# Substitutions in a nanobody designed against PstB 1

The target was phosphate import ATP-binding protein PstB 1 from Streptococcus mutans serotype c.

Target sequence: MTEPILKVNDLSVYYGKKKALHSVSIDFYPNEITSLIGPSGSGKSTLLRAINRMGDLNPEVTVTGSIIYNGHNIYSRRTDTVELRKEIGMVFQQPNPFPMTIYENVVYGLRLKGVKDKKILDEAVEKSLVGASIWDEVKDRLHDSAIGLSGGQQQRVCIARVLATSPKIILLDEPTSALDPISAGKIEDTLYGLKEKYTMLVVTRSMQQASRISNRTGFFLAGDLVEYGNTKEMFMNPQKQETEDYITGKFG

Starting nanobody, numbered sequentially along the chain: QVQLQESGGGLVQAGGSLRLSCAASERTSNFNFMGWFRQGPGKEREFAAAIFPLGDITYYADSVKGRFTISRDNDKNTVYLQMNSLKPDDTAVYYCAAVDLGLLVAPSSAELAEYWGQGTQVTVSS

Predicted structure:
């Protein structure tokens, strides 16, 4: 049996006195796409942000339980969040290109690691933009500003920027929700093509997206993980009434 | 824990200059970027200027471009904001902010900055 890459054990997350996640336990596996689905306020984005310790940015946030990565609880006092986030990349809902060229956006993380060889950087740019399914659209304008691209192009440049540093895990927080359907489809195809090489956790409200791309799906409702398992089995034969109601559109 | 401490605020007449400093508890090159945000009376906090230590690339909000200059001194763990040709509309609390190397976010997303100073008041009188 494949060992989990992340083990979440009895994780609770509070915003002040409000309990946003209720003792959630869930394991994630290497080289798979896991989708986290559910309505607004269900806790799915809260879990994703807890894995990257984004809650540390808000002093009102309290976390209990554990998240085990590489045999260590990422919430221990010894955890270096800078090093953690180098291994766990994140793609945000809103495209966030740097105010730099496309080339400089993609190589930014490599330059931070001290890579200076132009040949190495040029190869990484092409490979990463190909991996993000945008090379053919931008190969003749790599030195143009990334800010001038469409939102869908910007998001794929942001994906390429993450890929260039070879992270172990990629977290994607509603990566297509701000995009038109054509751009959303390109990103879904991109993620599907990357699933053999990367471990990806995707928060989405699109059940079609989860069904198309994911190996596993977790359904969240009101801070609880209601059901978790194989994506095809969950959509064809949900085990919980709440899951069936959500999938069939009976609540909103 | 990274700590940021601003200094150099104060009262200045319109057309005048101030230089703000932000001392960090570690080298400026340890951050993806450092920058300045400001919050005027009754307004939301807004981006003003940022510096990416890699290549010393700077980026400015349109409202301050040409008047403000951000720079850094890595040996002193300090970022500077030189503010020239100040206007009453520049009156605000100025916050230093930083984002670690592991988090690739743009400066325009103030809510995603990881570390904040306590702020320094700049008041520009007419």
């Amino acid at each position: 049996m494949t060992e989990p890459i992340l083990k979440v054990n009895d994780l609770s997350v509070y915003y002040g006195k409000k309990k946003a996640l209720h003792s959630v336990s869930i394991d994630f596996y290497p080289n798979e796409i896991t989708s986290l689905i559910g309505p607004s306020g269900s806790g799915k984005s809260t879990l994703l942000r807890a894995i990257n310790r984004m809650g540390d940015l808000n002093p009102e946030v309290t976390v209990t339980g554990s998240i085990i990565y590489n045999g260590h609880n990422i919430y221990s006092r010894r955890t270096d969040t800078v090093e953690l986030r180098k291994e766990i990349g994140m793609v945000f809902q809103q495209p966030n290109p740097f105010p730099m060229t496309i080339y400089e956006n993609v190589v930014y993380g490599l330059r931070l690691k001290g890579v200076k060889d132009k040949k190495i950087l040029d190869e990484a740019v092409e490979k990463s933009l190909v991996g993000a399914s945008i090379w053919d659209e931008v190969k003749d304008r790599l030195h143009d500003s990334a800010i001038g691209l469409s939102g869908g192009q910007q998001q794929r440049v942001c994906i390429a920027r993450v890929l260039a540093t070879s992270p172990k895990i990629i977290l994607l927080d509603e990566p297509t929700s701000a995009l038109d359907p054509i751009s959303a489809g390109k990103i879904e195809d991109t993620l599907y093509g990357l699933k053999e090489k990367y471990t990806m956790l995707v928060v989405t409200r699109s059940m079609q997206q989860a069904s198309r791309i994911s190996n596993r799906t977790g359904f969240f409702l009101a801070g609880d993980l209601v059901e978790y398992g194989n994506t095809k089995e969950m959509f064809m034969n949900p085990q919980k009434q709440e899951t069936e109601d959500y999938i069939t559109g009976k609540f909103g | 824990q990274v700590q940021l401490q601003e200094s150099g605020g104060g009262l200045v007449q319109a057309g005048g200059s101030l230089r703000l400093s932000c001392a960090a508890s570690e080298r400026t090159s340890n951050f993806n970027f450092m920058g300045w945000f400001r919050q005027g009376p009754g307004k939301e906090r807004e981006f003003a200027a940022a510096i990416f230590p890699l290549g010393d690339i700077t980026y400015y909000a349109d409202s301050v471009k040409g008047r403000f200059t951000i720079s850094r001194d890595n040996d002193k763990n300090t970022v500077y904001l030189q503010m020239n040709s100040l206007k009453p509309d520049d009156t605000a609390v100025y916050y230093c902010a930083a984002v670690d190397l592991g988090l690739l976010v743009a400066p325009s997303s103030a809510e995603l900055a990881e570390y904040w100073g306590q702020g320094t008041q700049v008041t520009v009188s007419s």

All structures and outcomes here were computed, and none was measured in an assay.

1. The first variant changed binder Asn32 to Asp (CDR1) and Glu114 to Asp (CDR3). Asn32 had packed and hydrogen-bonded against target Tyr108, while Glu114 touched target Leu57 and formed a salt bridge with Arg85. Predicted affinity was lower, and the starting design remained the parent. No binding mode could be assigned with confidence. A charge beside Tyr108 may have been unfavorable, or the shorter Asp114 may have fallen short of Arg85.

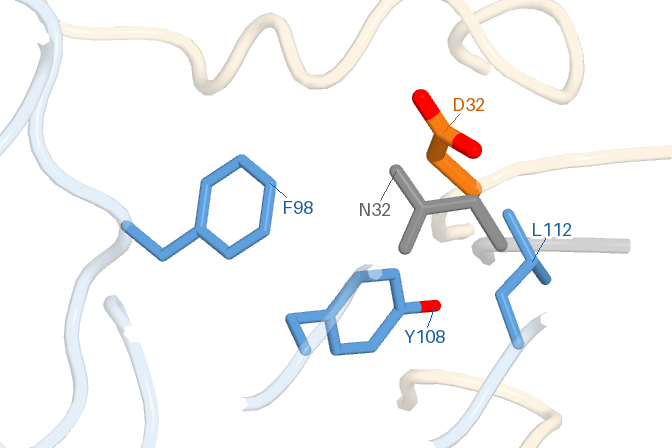
Asn32 to Asp near target Phe98, Tyr108 and Leu112, with the old side chain gray, the new one orange and target residues blue. Dashes in these pictures mark polar contacts in a single prediction; the text counts only contacts that most of the models share.

2. CDR3 Leu101, which rested on target Leu112, was changed to Met. Predicted binding was essentially unchanged, and the parent was kept. Met made the same contact, suggesting that either flexible hydrophobic side chain could serve.

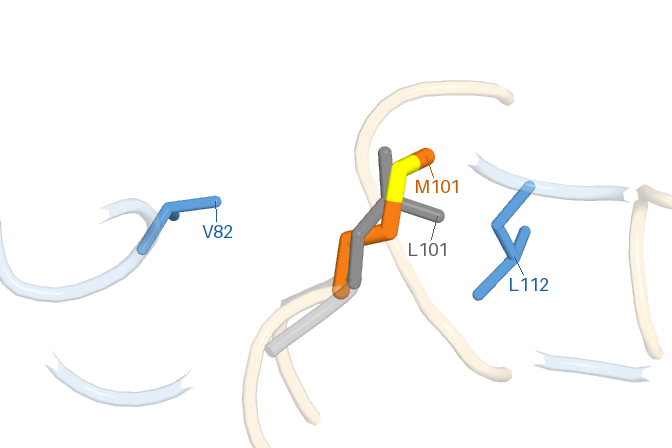
Leu101 to Met, with target Val82 and Leu112.

3. Pro107 to Asp replaced a CDR3 residue that lay against target Pro99. The substitution was predicted to be severely damaging and was dropped. The modelled complex became uncertain. Asp probably both loosened the loop and put a charge against a nonpolar ring.

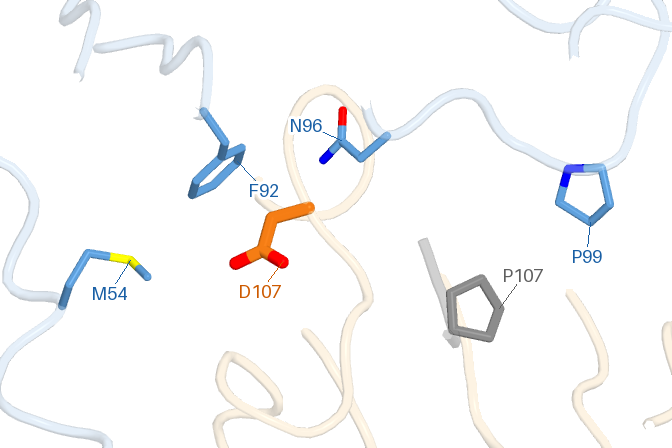
Pro107 to Asp, overlaid on the parent's pose, with target Met54, Phe92, Asn96 and Pro99.

4. In CDR2, Phe52 was changed to Val and Leu54 to Gln. Phe52 had covered target Phe98, Pro99, Met100 and Tyr108, and Leu54 had met target Tyr108, Arg111 and Leu112. The variant scored below the parent in the prediction and was set aside. Its placement was unreliable, but a smaller residue and a more polar one would both be expected to bury this largely hydrophobic patch less well.

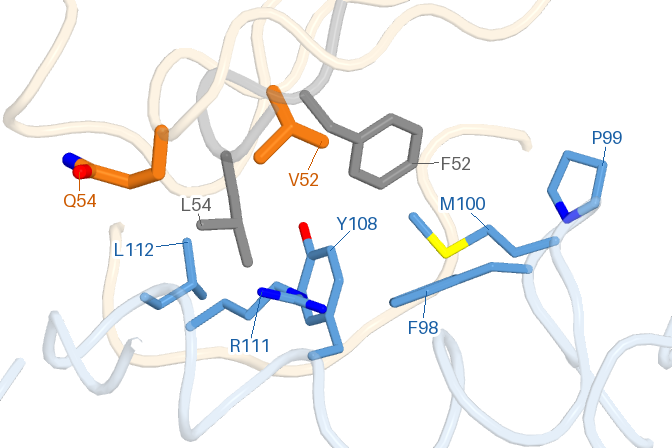
Phe52 to Val and Leu54 to Gln, with target Phe98, Pro99, Met100, Tyr108, Arg111 and Leu112.

5. Binder Phe52 to Arg, on the same patch, was combined with Leu101 to Phe, at the contact with target Leu112. A large predicted loss followed, so neither was retained. The model found no convincing orientation. Burying a charge among nonpolar residues was a plausible cause, although the rigid ring at 101 may also have fitted poorly.

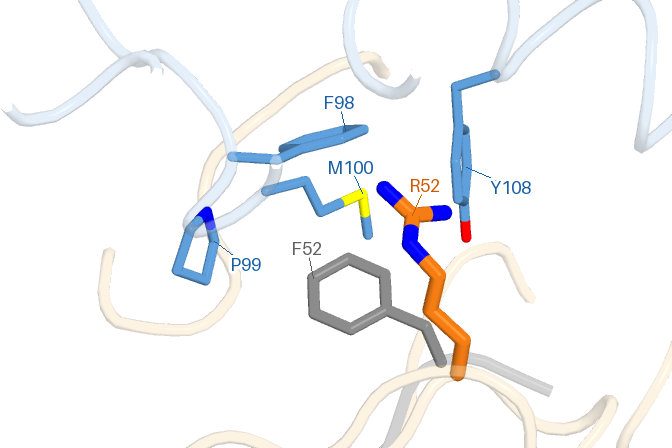
Phe52 to Arg, overlaid on the parent's pose, with target Phe98, Pro99, Met100 and Tyr108.

6. This variant changed binder Phe52 to Tyr and CDR3 Gly102 to Val. The phenylalanine lay on the target's Phe98 loop and Tyr108, whereas the glycine only grazed target Val82 and Arg85. Predicted binding was reduced, and the parent stood. The new contacts could not be resolved. The added hydroxyl may have lacked a partner, or branched Val may have restricted a turn that needed glycine.

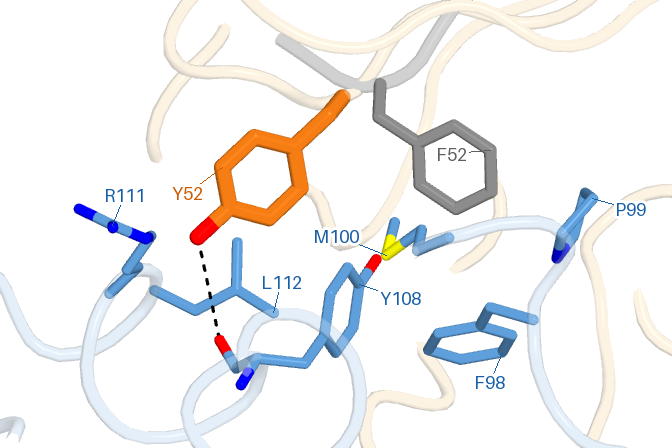
Phe52 to Tyr, with target Phe98, Pro99, Met100, Tyr108, Arg111 and Leu112.

7. Within CDR3, Leu104 was changed to Phe and Ala113 to Gln. Leu104 had sat among target Phe98, Tyr108 and Arg161, and Ala113 had no consistent partner. Predicted affinity was higher, and this variant became the parent. Phe104 kept those neighbors and added a backbone hydrogen bond to target Asn96, which binder Ala106 no longer touched. Gln113 merely brushed target Leu57. The larger ring probably filled its site better, although this pair did not separate the two effects.

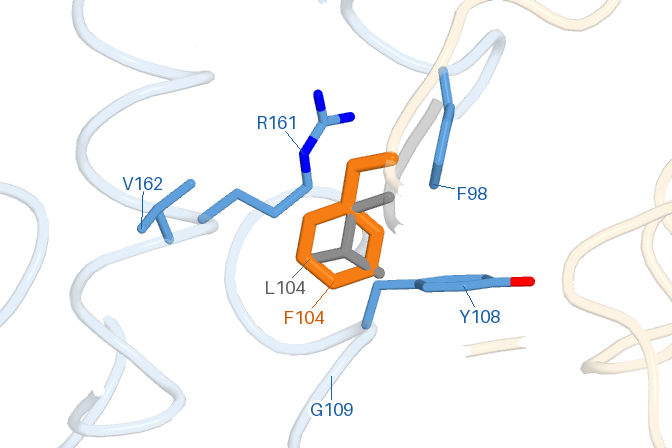
Leu104 to Phe, with target Phe98, Tyr108, Gly109, Arg161 and Val162.

8. Binder Asn32 to Leu was paired with CDR3 Leu103 to Met. Asn32 had packed on target Tyr108 with a backbone hydrogen bond, and Leu103 had contacted target Met54 and Arg85. The pair was predicted to be advantageous and was carried forward. The nanobody shifted, with Met103 additionally reaching target Leu57 and Phe92, and Leu32 only skimming target Val82. Binder Thr28 and Phe31 gained contacts with Val82, and Phe31 also with target Lys86. Binder Phe52, Leu101 and Phe104 lost target Pro99, Leu112 and Tyr108, respectively. Methionine's reach may have helped, but neither substitution was tested alone.

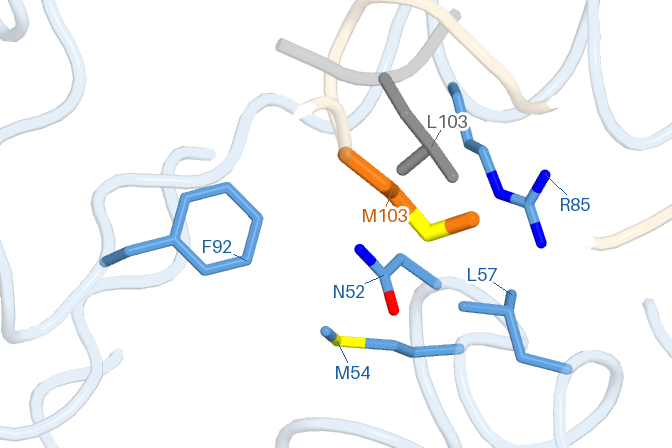
Leu103 to Met, with target Asn52, Met54, Leu57, Arg85 and Phe92.

9. In CDR3, Gly102 was changed to Pro and Gln113 to Leu. These had made only marginal contact with target Phe92 and Leu57, respectively. Predicted affinity was much lower, and the parent was retained. In a shifted pose, Pro102 met target Arg85, Leu113 had no lasting contact, and binder Phe31 left target Val82. As with Val earlier, replacing glycine may have denied the loop a suitable conformation.

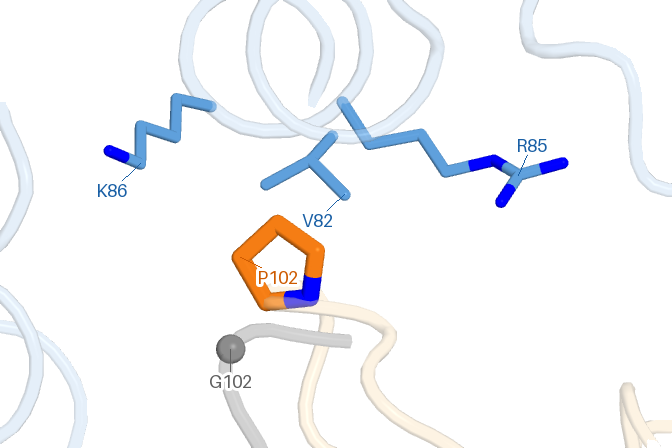
Gly102 to Pro, with the parent overlaid on the new pose, beside target Val82, Arg85 and Lys86.

10. CDR2 Asp56, which packed against and hydrogen-bonded to target Tyr108, was changed to Phe. Predicted binding was sharply reduced, and the substitution was discarded. No dependable structure of the complex emerged. Phe could not form the side-chain hydrogen bonds available to Asp, and its bulk may have crowded the tyrosine.

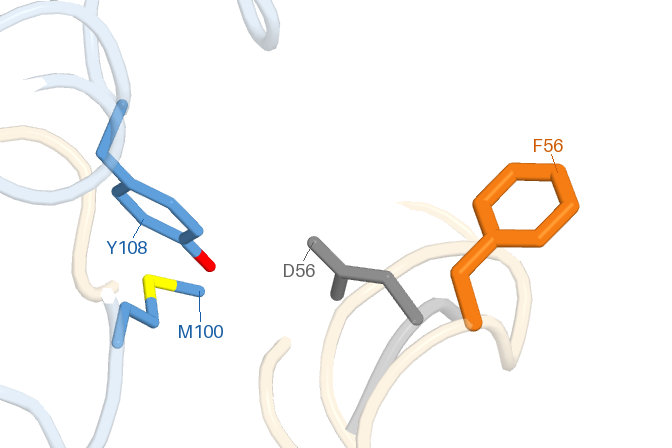
Asp56 to Phe, with target Met100 and Tyr108.

11. Gly55 to Pro altered a CDR2 position with no persistent target contact. The result was a predicted gain, giving a new parent. Pro55 packed on target Glu104, and the pose moved again. Binder Leu32 now lay against target Phe98 and Tyr108, with a backbone hydrogen bond to the latter, while binder Thr28 and Phe31 gave up their contacts in the target's Val82 helix. Proline may have stiffened CDR2 in a favorable shape while adding contact surface.

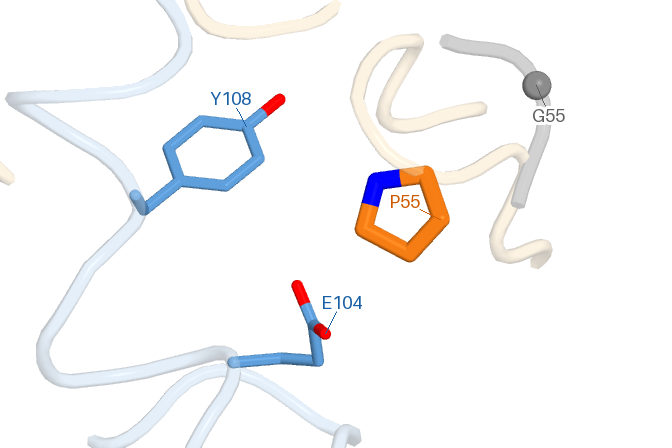
Gly55 to Pro, with the parent overlaid on the new pose, beside target Glu104 and Tyr108.

12. Binder Phe104 to Leu restored the starting residue. The ring had been lodged among target Phe98, Gly109, Arg161 and Val162, and its backbone had hydrogen-bonded to target Asn96. The variant scored far below the parent in the prediction, so Phe was kept. The binding mode became indeterminate. This lone substitution supported a role for Phe104 in the earlier predicted gain, probably through fuller packing of the pocket.

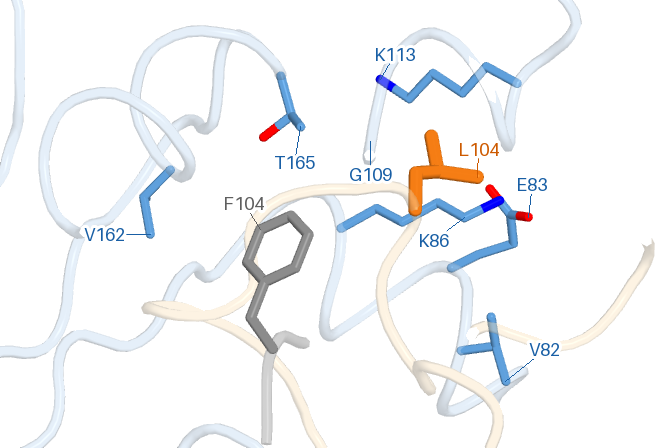
Phe104 to Leu, overlaid on the parent's pose, with target Val82, Glu83, Lys86, Gly109, Lys113, Val162 and Thr165.

13. CDR2 Ile57 was changed to Ser and CDR3 Leu101 to Pro. Ile57 had touched target Met100, while Leu101 now lay on target Leu57 and Arg85, with a backbone hydrogen bond to Arg85. The pair was predicted to be highly damaging and was not adopted. The interface could not be modelled confidently. Ser offered little nonpolar surface, and Pro, unlike the Met tolerated earlier, lacked a backbone NH and could have distorted the loop.

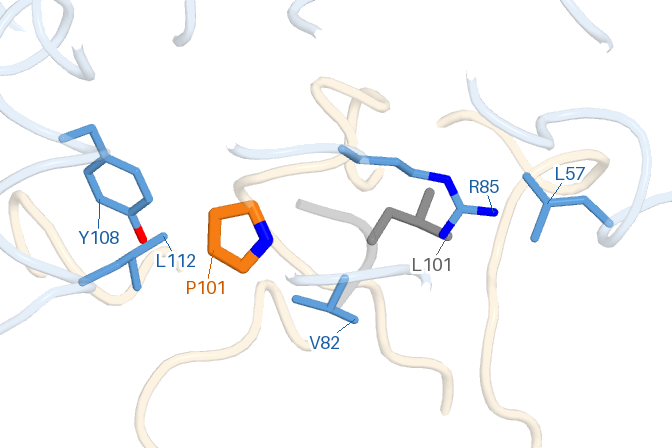
Leu101 to Pro, overlaid on the parent's pose, with target Leu57, Val82, Arg85, Tyr108 and Leu112.

14. Binder Gly102 to Gln was combined with Met103 to Arg. Gly102 had lain at the fringe of target Val82, Arg85 and Lys86, and Met103 had packed on target Met54 and Arg85. A steep predicted loss left the parent in place. The model settled on no clear arrangement. Repulsion between the new arginine and target Arg85 was one possible cause, and the loss of glycine was another.

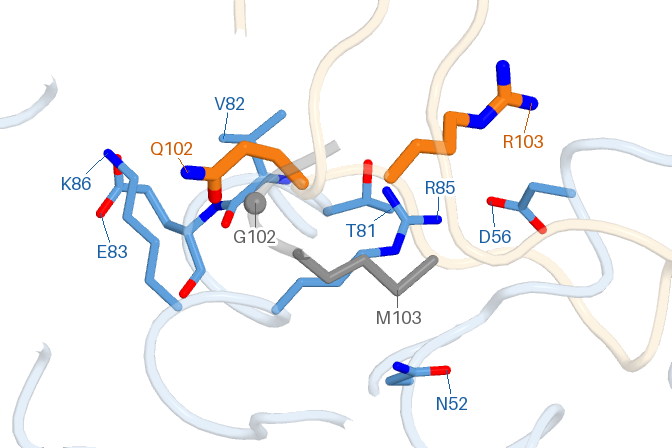
Gly102 to Gln and Met103 to Arg, overlaid on the parent's pose, with target Asn52, Asp56, Thr81, Val82, Glu83, Arg85 and Lys86.

15. In CDR2, Phe52 was changed to Leu and Leu54 to Ile. Phe52 had spanned target Phe98, Pro99, Met100 and Tyr108, and Leu54 had touched target Arg111 and Leu112. Predicted affinity was far lower, and the parent was kept. Ile54 preserved its contacts, but Leu52 no longer reached Pro99 or Met100, and binder Pro55 lost target Glu104. This suggested that position 52 needed the breadth of a ring as well as hydrophobicity, although Ile54 may have contributed.

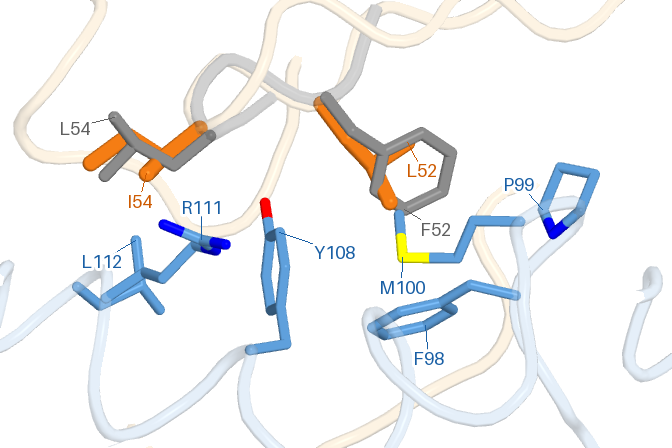
Phe52 to Leu and Leu54 to Ile, with target Phe98, Pro99, Met100, Tyr108, Arg111 and Leu112.

The best design was variant 11, which carried Asn32 to Leu, Gly55 to Pro, Leu103 to Met, Leu104 to Phe and Ala113 to Gln. Its predicted binding was greatly improved over the start, and its interface was modelled with confidence.

Final sequence: QVQLQESGGGLVQAGGSLRLSCAASERTSNFLFMGWFRQGPGKEREFAAAIFPLPDITYYADSVKGRFTISRDNDKNTVYLQMNSLKPDDTAVYYCAAVDLGMFVAPSSAELQEYWGQGTQVTVSS

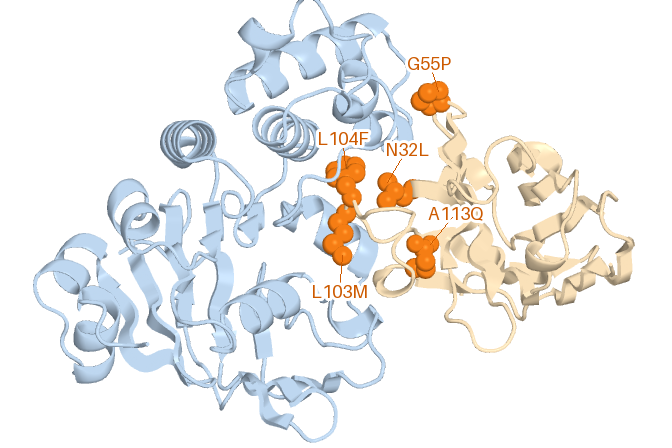
The final complex, with the target pale blue, the binder pale orange and the side chains that differ from the start as orange spheres.

Overall, the predictions favored hydrophobic coverage of the target's Phe98 to Met100 loop and the neighboring helices. The clearest preference was for Phe over Leu at binder position 104, between target Phe98, Gly109, Arg161 and Val162. Phe also appeared to suit binder position 52, although it was never replaced alone. Around these rings, the favored binder placed Leu32 on target Phe98 and Tyr108, Leu54 on Arg111 and Leu112, Pro55 on Glu104, and Leu101 and Met103 along Arg85.

The predictions argued against replacing binder Asp56 with Phe or Pro107 with Asp. Less directly, since these came from paired substitutions, they disfavored replacing binder Gly102, introducing charge at binder positions 32, 52 or 103, and shrinking the side chain at 52. Proline was favored at binder position 55, but it appeared only in predicted losses at 101 and 102.